# Designing a minibinder against HolC

The target is HolC, the chi subunit of DNA polymerase III from Nitrosococcus oceani.

Target sequence: MTKVDFYLLTSRQPQASKRFTCKLIEKVYRLGHQVYIQVEDQAQAQEMDDLLWTFRQGSFVPHALVNSEEATGTPVLIGYDGEPGGKLELLINLGAEVPAFFSRFQRVAEVIGPDETHRHAGRQRYRYYRDHGCSLETHELNF

Starting minibinder sequence: MTKAEARARLKKLRADHKARLAEQKEIVRQIFRNGGDPEALDKAYADWVPYNSGVHDEESRLLAVLQ

Computed backbone of the complex, before any changes:
């Protein structure tokens, strides 16, 4: 049974959701787990890739695009039009819709910004996970 | 240092950071194309981390002048 965590952020700063996502990725990577980040398109994948290189002083998170040569053996993968392989531990969904393959993962993380459009869309995905029998937990963060 | 000088240096710092990131990505990509040698990857990351940290330090110094 897939466990889904919703992280509700309060910061309206640009990139707050992506910065939170980078911190979550780093934490999970340091615990020895594999992460798949679903984004919407190539532009978002490029943006996420750049942020993982630069987001924190001293940070090091090995990562790759899912359909690249670097993907084999890399614990953090970014995808938008591919499918995940390897260990299916954590899916972080940054896309508008729930990916069809979400149930293959042990855990899913949803990162929801504070504006009502994102909160409304997040409630739609919450219902989708609930209707598919997922265990759900919501965390409101001062981030 | 003047605020005008700090702005000019900040602009150059950010441009150089972006250019070096593009180079870093190409370095790592070539290592994987050549078989993914762990020592070469370790060296590439060992060069990047202190560089990126230094960019953050200098950016902080320049932003303090601009306040």
């Amino acid at each position: 049974m897939t466990k889904v965590d919703f992280y509700l952020l309060t910061s309206r700063q640009p990139q707050a959701s992506k910065r939170f996502t980078c911190k979550l990725i780093e934490k999970v990577y340091r615990l020895g787990h594999q992460v798949y980040i679903q984004v919407e398109d190539q532009a978002q994948a490029q943006e996420m890739d750049d942020l993982l290189w630069t987001f924190r002083q001293g940070s090091f998170v090995p990562h790759a695009l899912v359909n690249s040569e670097e993907a084999t053996g890399t614990p953090v993968l970014i995808g938008y039009d591919g499918e995940p392989g390897g260990k299916l531990e954590l899916l972080i969904n940054l896309g508008a819709e729930v990916p069809a393959f979400f149930s293959r993962f042990q855990r899913v993380a949803e990162v929801i910004g504070p504006d009502e459009t994102h909160r409304h869309a997040g409630r739609q995905r919450y219902r989708y996970y609930r209707d598919h029998g997922c265990s759900l937990e919501t965390h409101e963060l001062n981030f | 240092m003047t605020k005008a000088e700090a702005r000019a240096r900040l602009k150059k710092l950010r441009a150089d950071h972006k250019a070096r990131l593009a180079e870093q990505k190409e370095i790592v990509r070539q290592i994987f194309r050549n078989g993914g040698d762990p020592e070469a990857l370790d060296k590439a990351y060992a060069d990047w981390v202190p560089y990126n940290s230094g960019v953050h330090d200098e950016e902080s110094r320049l932003l303090a002048v601009l306040q």

All structures and effects on binding described here are computed predictions, not laboratory measurements.

## Tyr45 to Phe

Tyr45, in the binder's second helix, rests against the target's Trp53 and Phe60. What happens if Tyr45 to Phe removes its hydroxyl?

Predicted affinity is essentially unchanged, and the starting sequence remains the working design. Phe touches the same target rings, which suggests that the hydroxyl adds little.

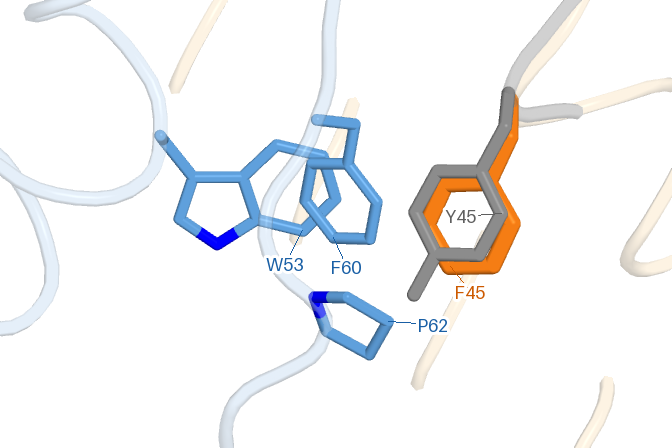
Tyr45 to Phe is shown beside the target's Trp53, Phe60 and Pro62, with the old side chain in gray, the new one in orange and target residues in blue. Only one of the repeated predictions is pictured each time, with dashes for its possible hydrogen bonds; the description keeps to bonds found in a majority of the models.

## Lys25 to Arg

In the binder's first helix, Lys25 forms salt bridges with the target's Asp49 and Asp50 and lies against its Trp53. Can Arg, also positively charged, do the same job?

Predicted affinity falls sharply, and Lys stays. The candidate yields no reliable bound structure, so its contacts cannot be read. Arg's broad, flat tip may fit poorly where Lys's compact amine meets the aspartates.

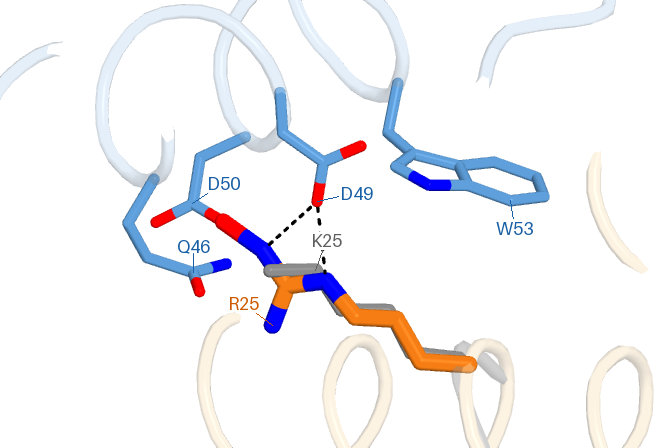
Lys25 to Arg is shown with the target's Gln46, Asp49, Asp50 and Trp53.

## Leu21 to Ala

Leu21, a turn earlier in that helix, contacts the target's Asp50 and Trp53. How does the binder fare with Leu21 to Ala?

This candidate outperforms the working design in silico and replaces it. Ala only grazes the target's Trp53 and Thr54, but other contacts shift. The binder's Val28 reaches the target's Phe60 and Pro62, and its Arg29 forms a salt bridge with the target's Glu70, while a few contacts disappear, including that of binder Tyr45 with target Trp53. The smaller side chain may let the helices settle differently.

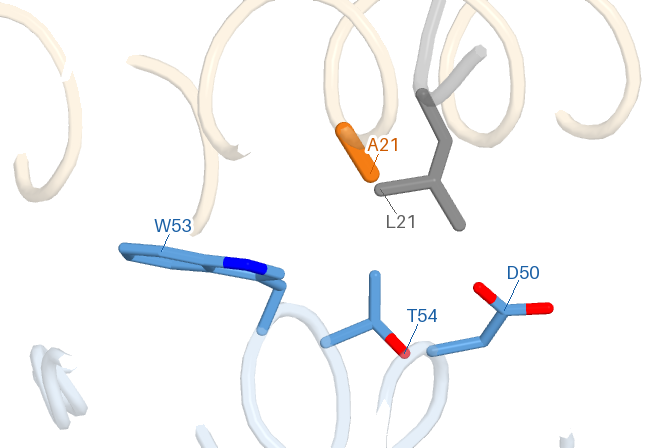
Leu21 to Ala is shown with the target's Asp50, Trp53 and Thr54.

## Tyr45 to Lys

The binder's Tyr45 now touches only the target's Phe60. What comes of exchanging its ring for the flexible, charged chain of Lys?

Predicted affinity rises, and Lys45 joins Ala21 in the working design. Lys also lies against the target's Phe60, and no new salt bridge appears, so the contacts do not explain the gain. Its hydrocarbon stem may supply enough packing while its charge suits a binding site with several acidic residues.

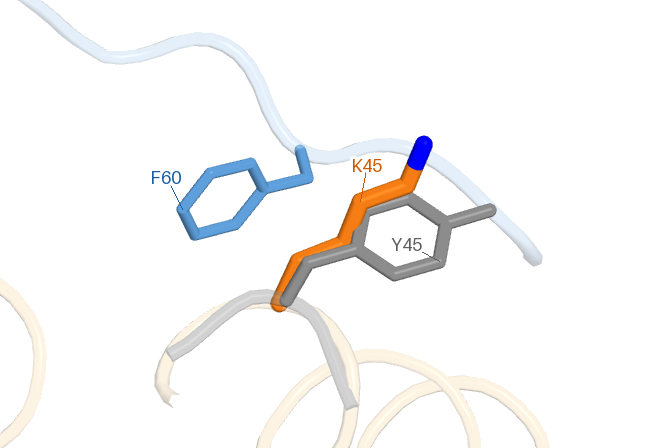
Tyr45 to Lys is shown with the target's Phe60.

## Trp48 to Thr

Trp48, in the binder's second helix, hydrogen-bonds to the backbone of the target's Trp53 and presses against its Trp53, Thr54 and Phe60. Is the small, polar Thr a suitable substitute?

The candidate is predicted to bind much worse and is set aside. Thr still touches the target's Trp53 and Phe60, but loses the hydrogen bond and the contact with Thr54. The binder's Asn52 and Ser53 also lose hydrogen bonds to the target loop from Arg56 to Gly58. Trp's large ring and its NH group probably hold this stretch of helix in position.

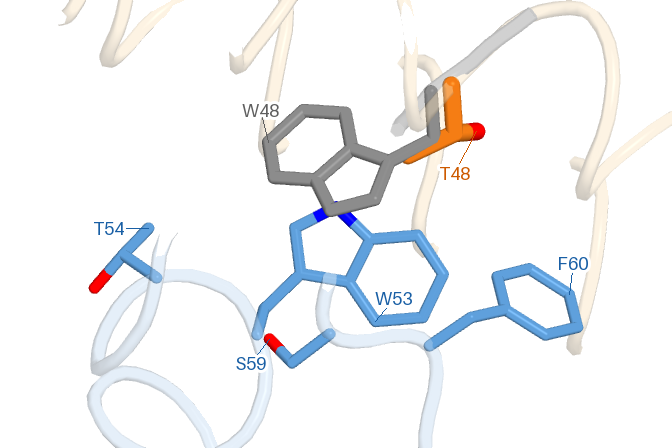
Trp48 to Thr is shown with the target's Trp53, Thr54, Ser59 and Phe60.

## Val28 to Phe

Val28, in the binder's first helix, sits among the target's Trp53, Phe60 and Pro62. How does this hydrophobic patch respond to Val28 to Phe?

The mutation is computed to be strongly unfavorable, so Val is retained. Phe keeps the target's Trp53 and Pro62 and reaches its His63 and Thr74, but leaves Phe60. Meanwhile the binder's Phe32 loses touch with the target's Pro62 and Pro75, and its Arg33 no longer rests on the target's Glu70. The added bulk seems to displace the next turn of helix.

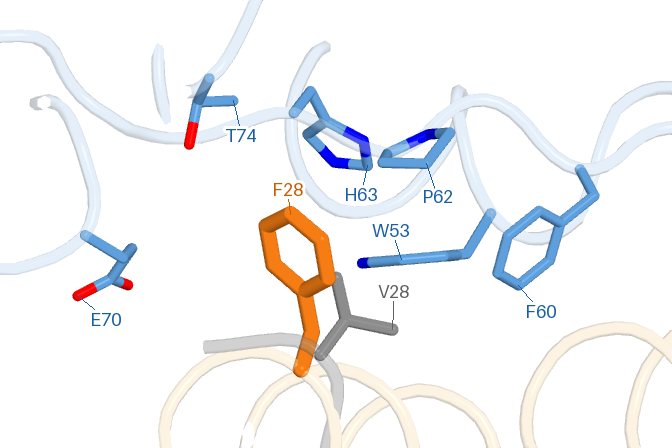
Val28 to Phe is shown with the target's Trp53, Phe60, Pro62, His63, Glu70 and Thr74.

## Ala21 to Gly

The binder's Ala21 makes only glancing contact with the target's Trp53 and Thr54. Does removing its methyl group matter?

The Gly candidate scores far below the working design in the prediction, and Ala stays. Gly skims the same target residues, so the contacts offer no explanation. A plausible cause lies within the binder, since Gly's backbone flexibility tends to destabilize helices.

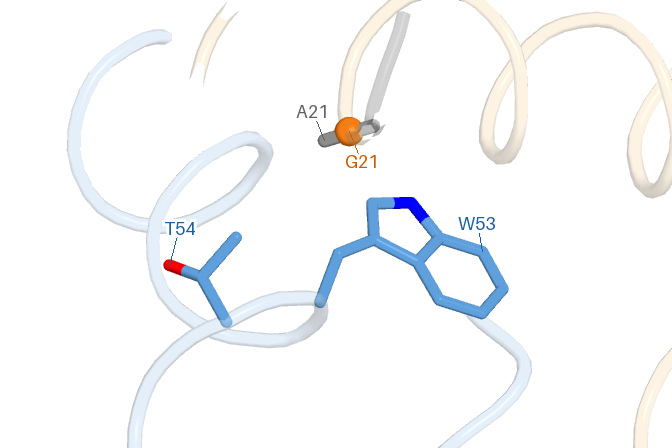
Ala21 to Gly is shown with the target's Trp53 and Thr54.

## Trp48 to Gln

The binder's Trp48 combines a hydrogen bond to the backbone of the target's Trp53 with packing against its Trp53, Thr54 and Phe60. What about Gln, which is longer than Thr and can donate a hydrogen bond?

It underperforms badly in silico, and Trp is kept. No dependable complex emerges for this candidate. Taken with Thr, the result suggests that a polar group cannot make up for the loss of a broad, rigid ring.

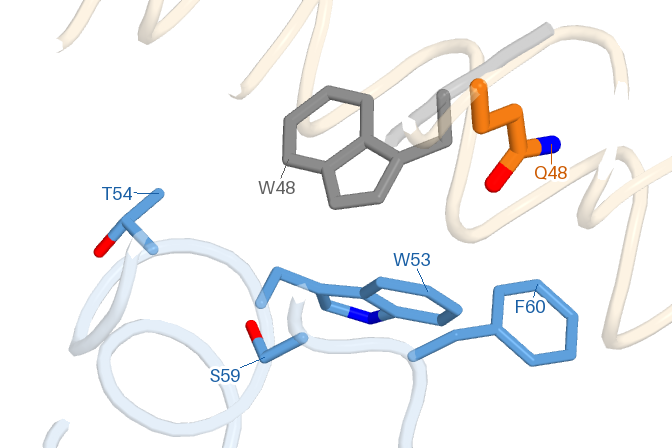
Trp48 to Gln is shown with the target's Trp53, Thr54, Ser59 and Phe60.

## Lys45 to Arg

The binder's Lys45 lies against the target's Phe60. What does Lys45 to Arg do here?

The two are computed to bind about equally well, and the working design keeps Lys. Arg makes the same contact with the target's Phe60. Unlike binder position 25, this position has no salt bridge to preserve, which may be why either long, positive side chain serves.

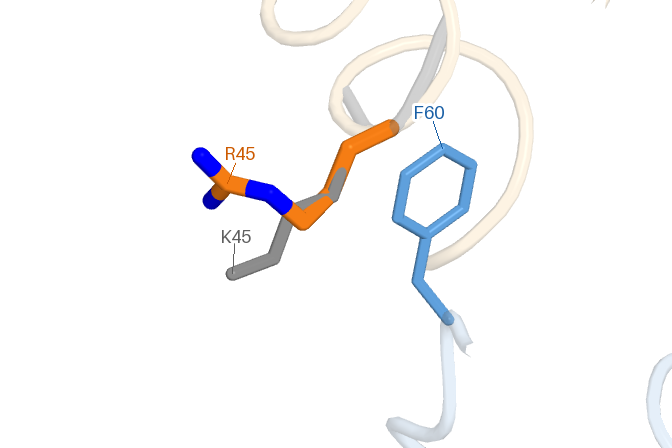
Lys45 to Arg is shown with the target's Phe60.

## Phe32 to Lys

Phe32, late in the binder's first helix, covers a patch of target loop made of Pro62, Glu70, Gly73, Thr74 and Pro75. How does Lys fare here, with that glutamate nearby?

Predicted binding is far worse, and the mutation is dropped. The candidate cannot be placed on the target with confidence. Prolines pack well against aromatic rings, and a thin, charged chain probably covers this surface poorly.

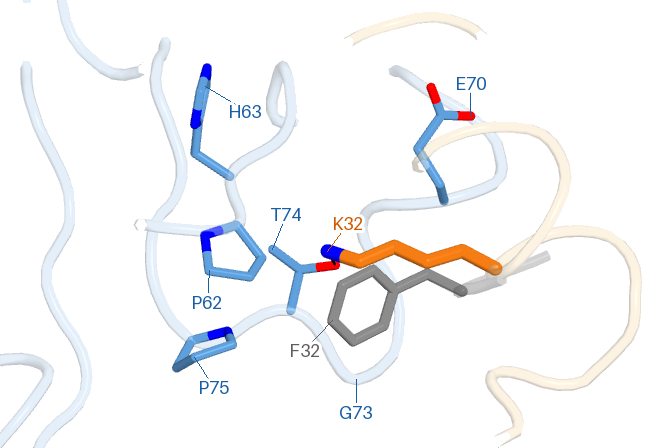
Phe32 to Lys is shown with the target's Pro62, His63, Glu70, Gly73, Thr74 and Pro75.

## Arg29 to Tyr

Arg29, also in the binder's first helix, lies along the target's Glu70 and forms a salt bridge with it. What follows from Arg29 to Tyr?

Predicted affinity falls steeply, so Arg remains. Tyr touches the target's Glu69 and Glu70 but has no charge to pair with them, and the binder's Arg33 loses its own salt bridge to that Glu70. Packing alone apparently does not satisfy this acidic loop.

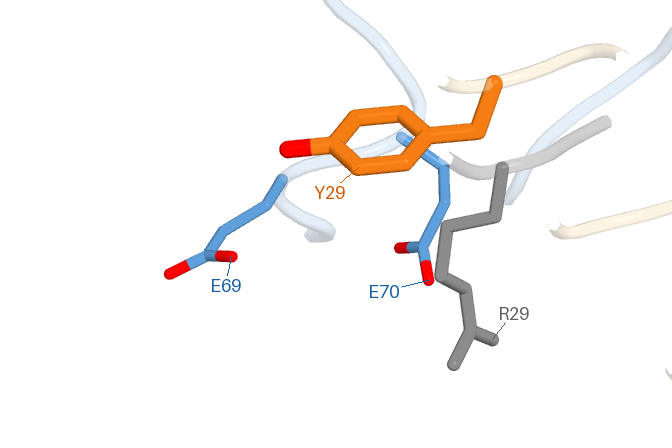
Arg29 to Tyr is shown with the target's Glu69 and Glu70.

## Phe32 to Tyr

The ring of the binder's Phe32 spans the target's Pro62, Glu70, Gly73, Thr74 and Pro75. Does adding a hydroxyl change anything?

The candidate is level with the working design in silico, and Phe is kept. Tyr preserves all these contacts, suggesting that the ring does the work and the hydroxyl is simply tolerated.

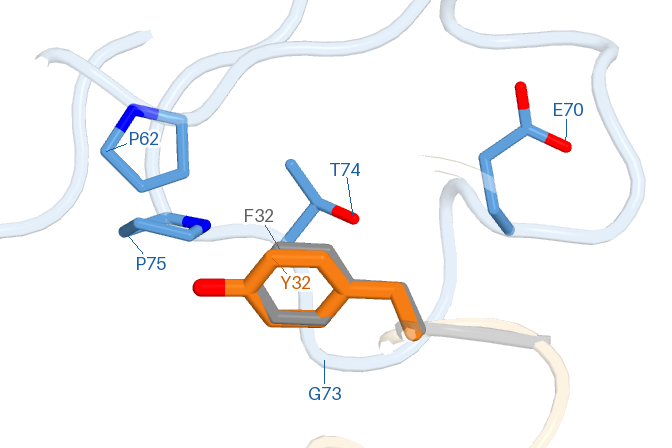
Phe32 to Tyr is shown with the target's Pro62, Glu70, Gly73, Thr74 and Pro75.

## Phe32 to His

His would bring a smaller, more polar ring to the target patch that the binder's Phe32 covers, from Pro62 across to Pro75. How does it compare?

The exchange is computed to be highly unfavorable and is not adopted. His keeps the target's Pro62, Glu70 and Thr74 and even hydrogen-bonds to that threonine, but misses Gly73 and Pro75. Together with Lys and Tyr, this points to a need for a broad, mostly nonpolar ring.

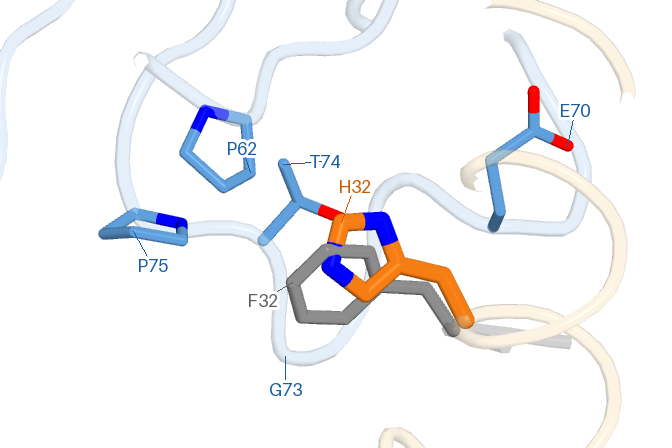
Phe32 to His is shown with the target's Pro62, Glu70, Gly73, Thr74 and Pro75.

## Ala21 to Leu

The binder's Ala21 still just brushes the target's Trp53 and Thr54. What happens when the original Leu returns, now in the presence of binder Lys45?

The candidate is predicted to bind better and becomes the working design. Leu contacts the target's Asp50, Trp53 and Thr54. The binder's Leu41 gains the target's Phe60, while binder Val28 and Trp48 lose it, and Val28 also leaves the target's Pro62.

Fuller packing may account for the gain, yet Ala was favored over Leu when binder position 45 held Tyr. The two positions may influence how each other's helix sits, or the reversal may reflect variability in the predictions.

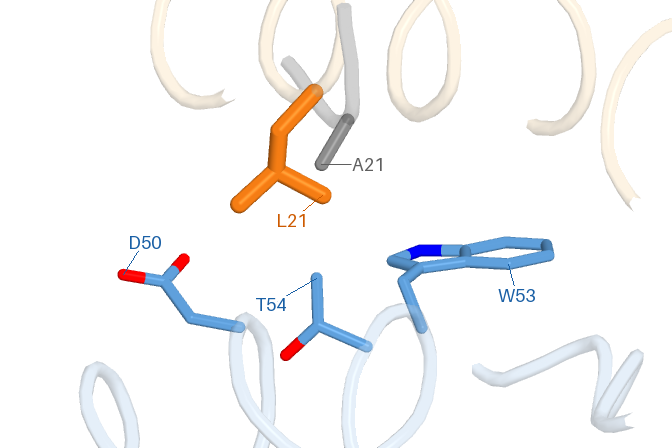
Ala21 to Leu is shown with the target's Asp50, Trp53 and Thr54.

## Asp57 to Asn

Asp57, in the binder's second helix, hydrogen-bonds to the target's Gln57. Does its negative charge matter, or can the neutral Asn stand in?

Predicted affinity holds about steady, and Asp stays. Asn keeps the hydrogen bond, although the binder's Leu41 slips off the target's Phe60 and its Ser53 loses a backbone hydrogen bond to the target's Gln57. The charge appears dispensable, as one might expect with a neutral partner.

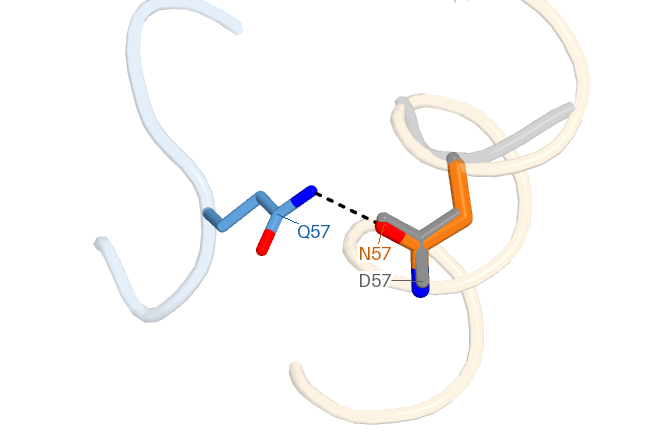
Asp57 to Asn is shown with the target's Gln57.

## His56 to Trp

The binder's neighboring His56 hydrogen-bonds to the backbone of the target's Thr54 and leans on its Arg56 and Gln57. What does the larger ring of Trp do?

The candidate scores about even with the working design in the prediction, so His is retained. Trp keeps these interactions and adds the target's Phe55, with small shifts elsewhere. Both rings carry an NH group, and the shared hydrogen bond may matter more than the extra surface.

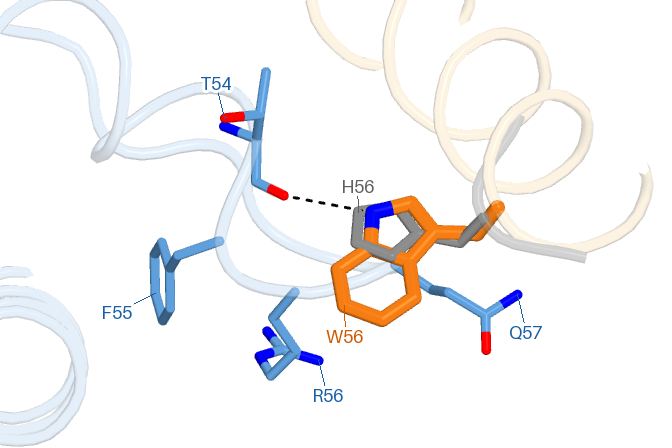
His56 to Trp is shown with the target's Thr54, Phe55, Arg56 and Gln57.

## The resulting design

The best design overall is the working design reached with Ala21 to Leu: MTKAEARARLKKLRADHKARLAEQKEIVRQIFRNGGDPEALDKAKADWVPYNSGVHDEESRLLAVLQ

Because binder position 21 has returned to Leu, the only difference from the start is Tyr45 to Lys. With that one mutation, the design is predicted to bind far better than the starting sequence, and its interface is modelled with confidence.

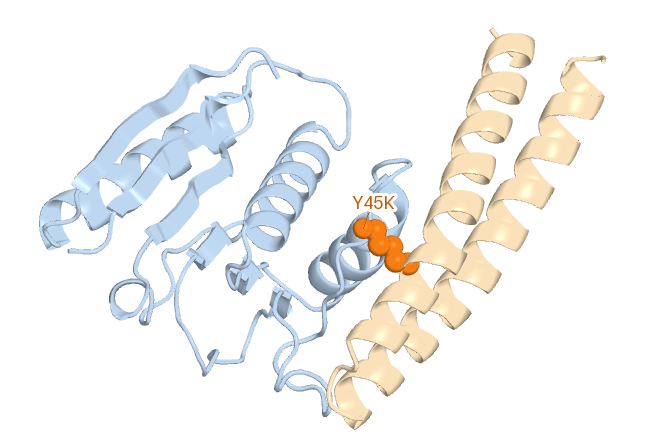
The whole final complex is shown with the target in pale blue, the binder in pale orange and the changed side chain, binder Lys45, as orange spheres.

## What HolC wants from a binder

The predictions favor close packing around the target's Trp53, supplied by the binder's Leu21, Gln24, Lys25, Val28 and Trp48. Binder position 48 does best with Trp, which offers both a broad ring and a hydrogen bond to the target backbone, and position 28 favors the compact Val over Phe. At position 21, Leu is preferred when Lys45 is present. The target patch around Pro62 and Pro75 calls for Phe or Tyr at binder position 32.

Positive charge is favored opposite the target's acidic residues: binder Lys25 faces the target's Asp49 and Asp50, while binder Arg29 and Arg33 meet the target's Glu69 and Glu70 loop. Beside the target's Phe60, binder position 45 does well with Lys or Arg. Binder positions 56 and 57 are more forgiving, accepting His or Trp and Asp or Asn respectively, each with its hydrogen bond intact.

In the binder, the predictions argue against Gly at 21, Arg at 25, a bulky ring at 28, trading the charge at 29 for Tyr, Lys or His at 32, and smaller polar residues at 48.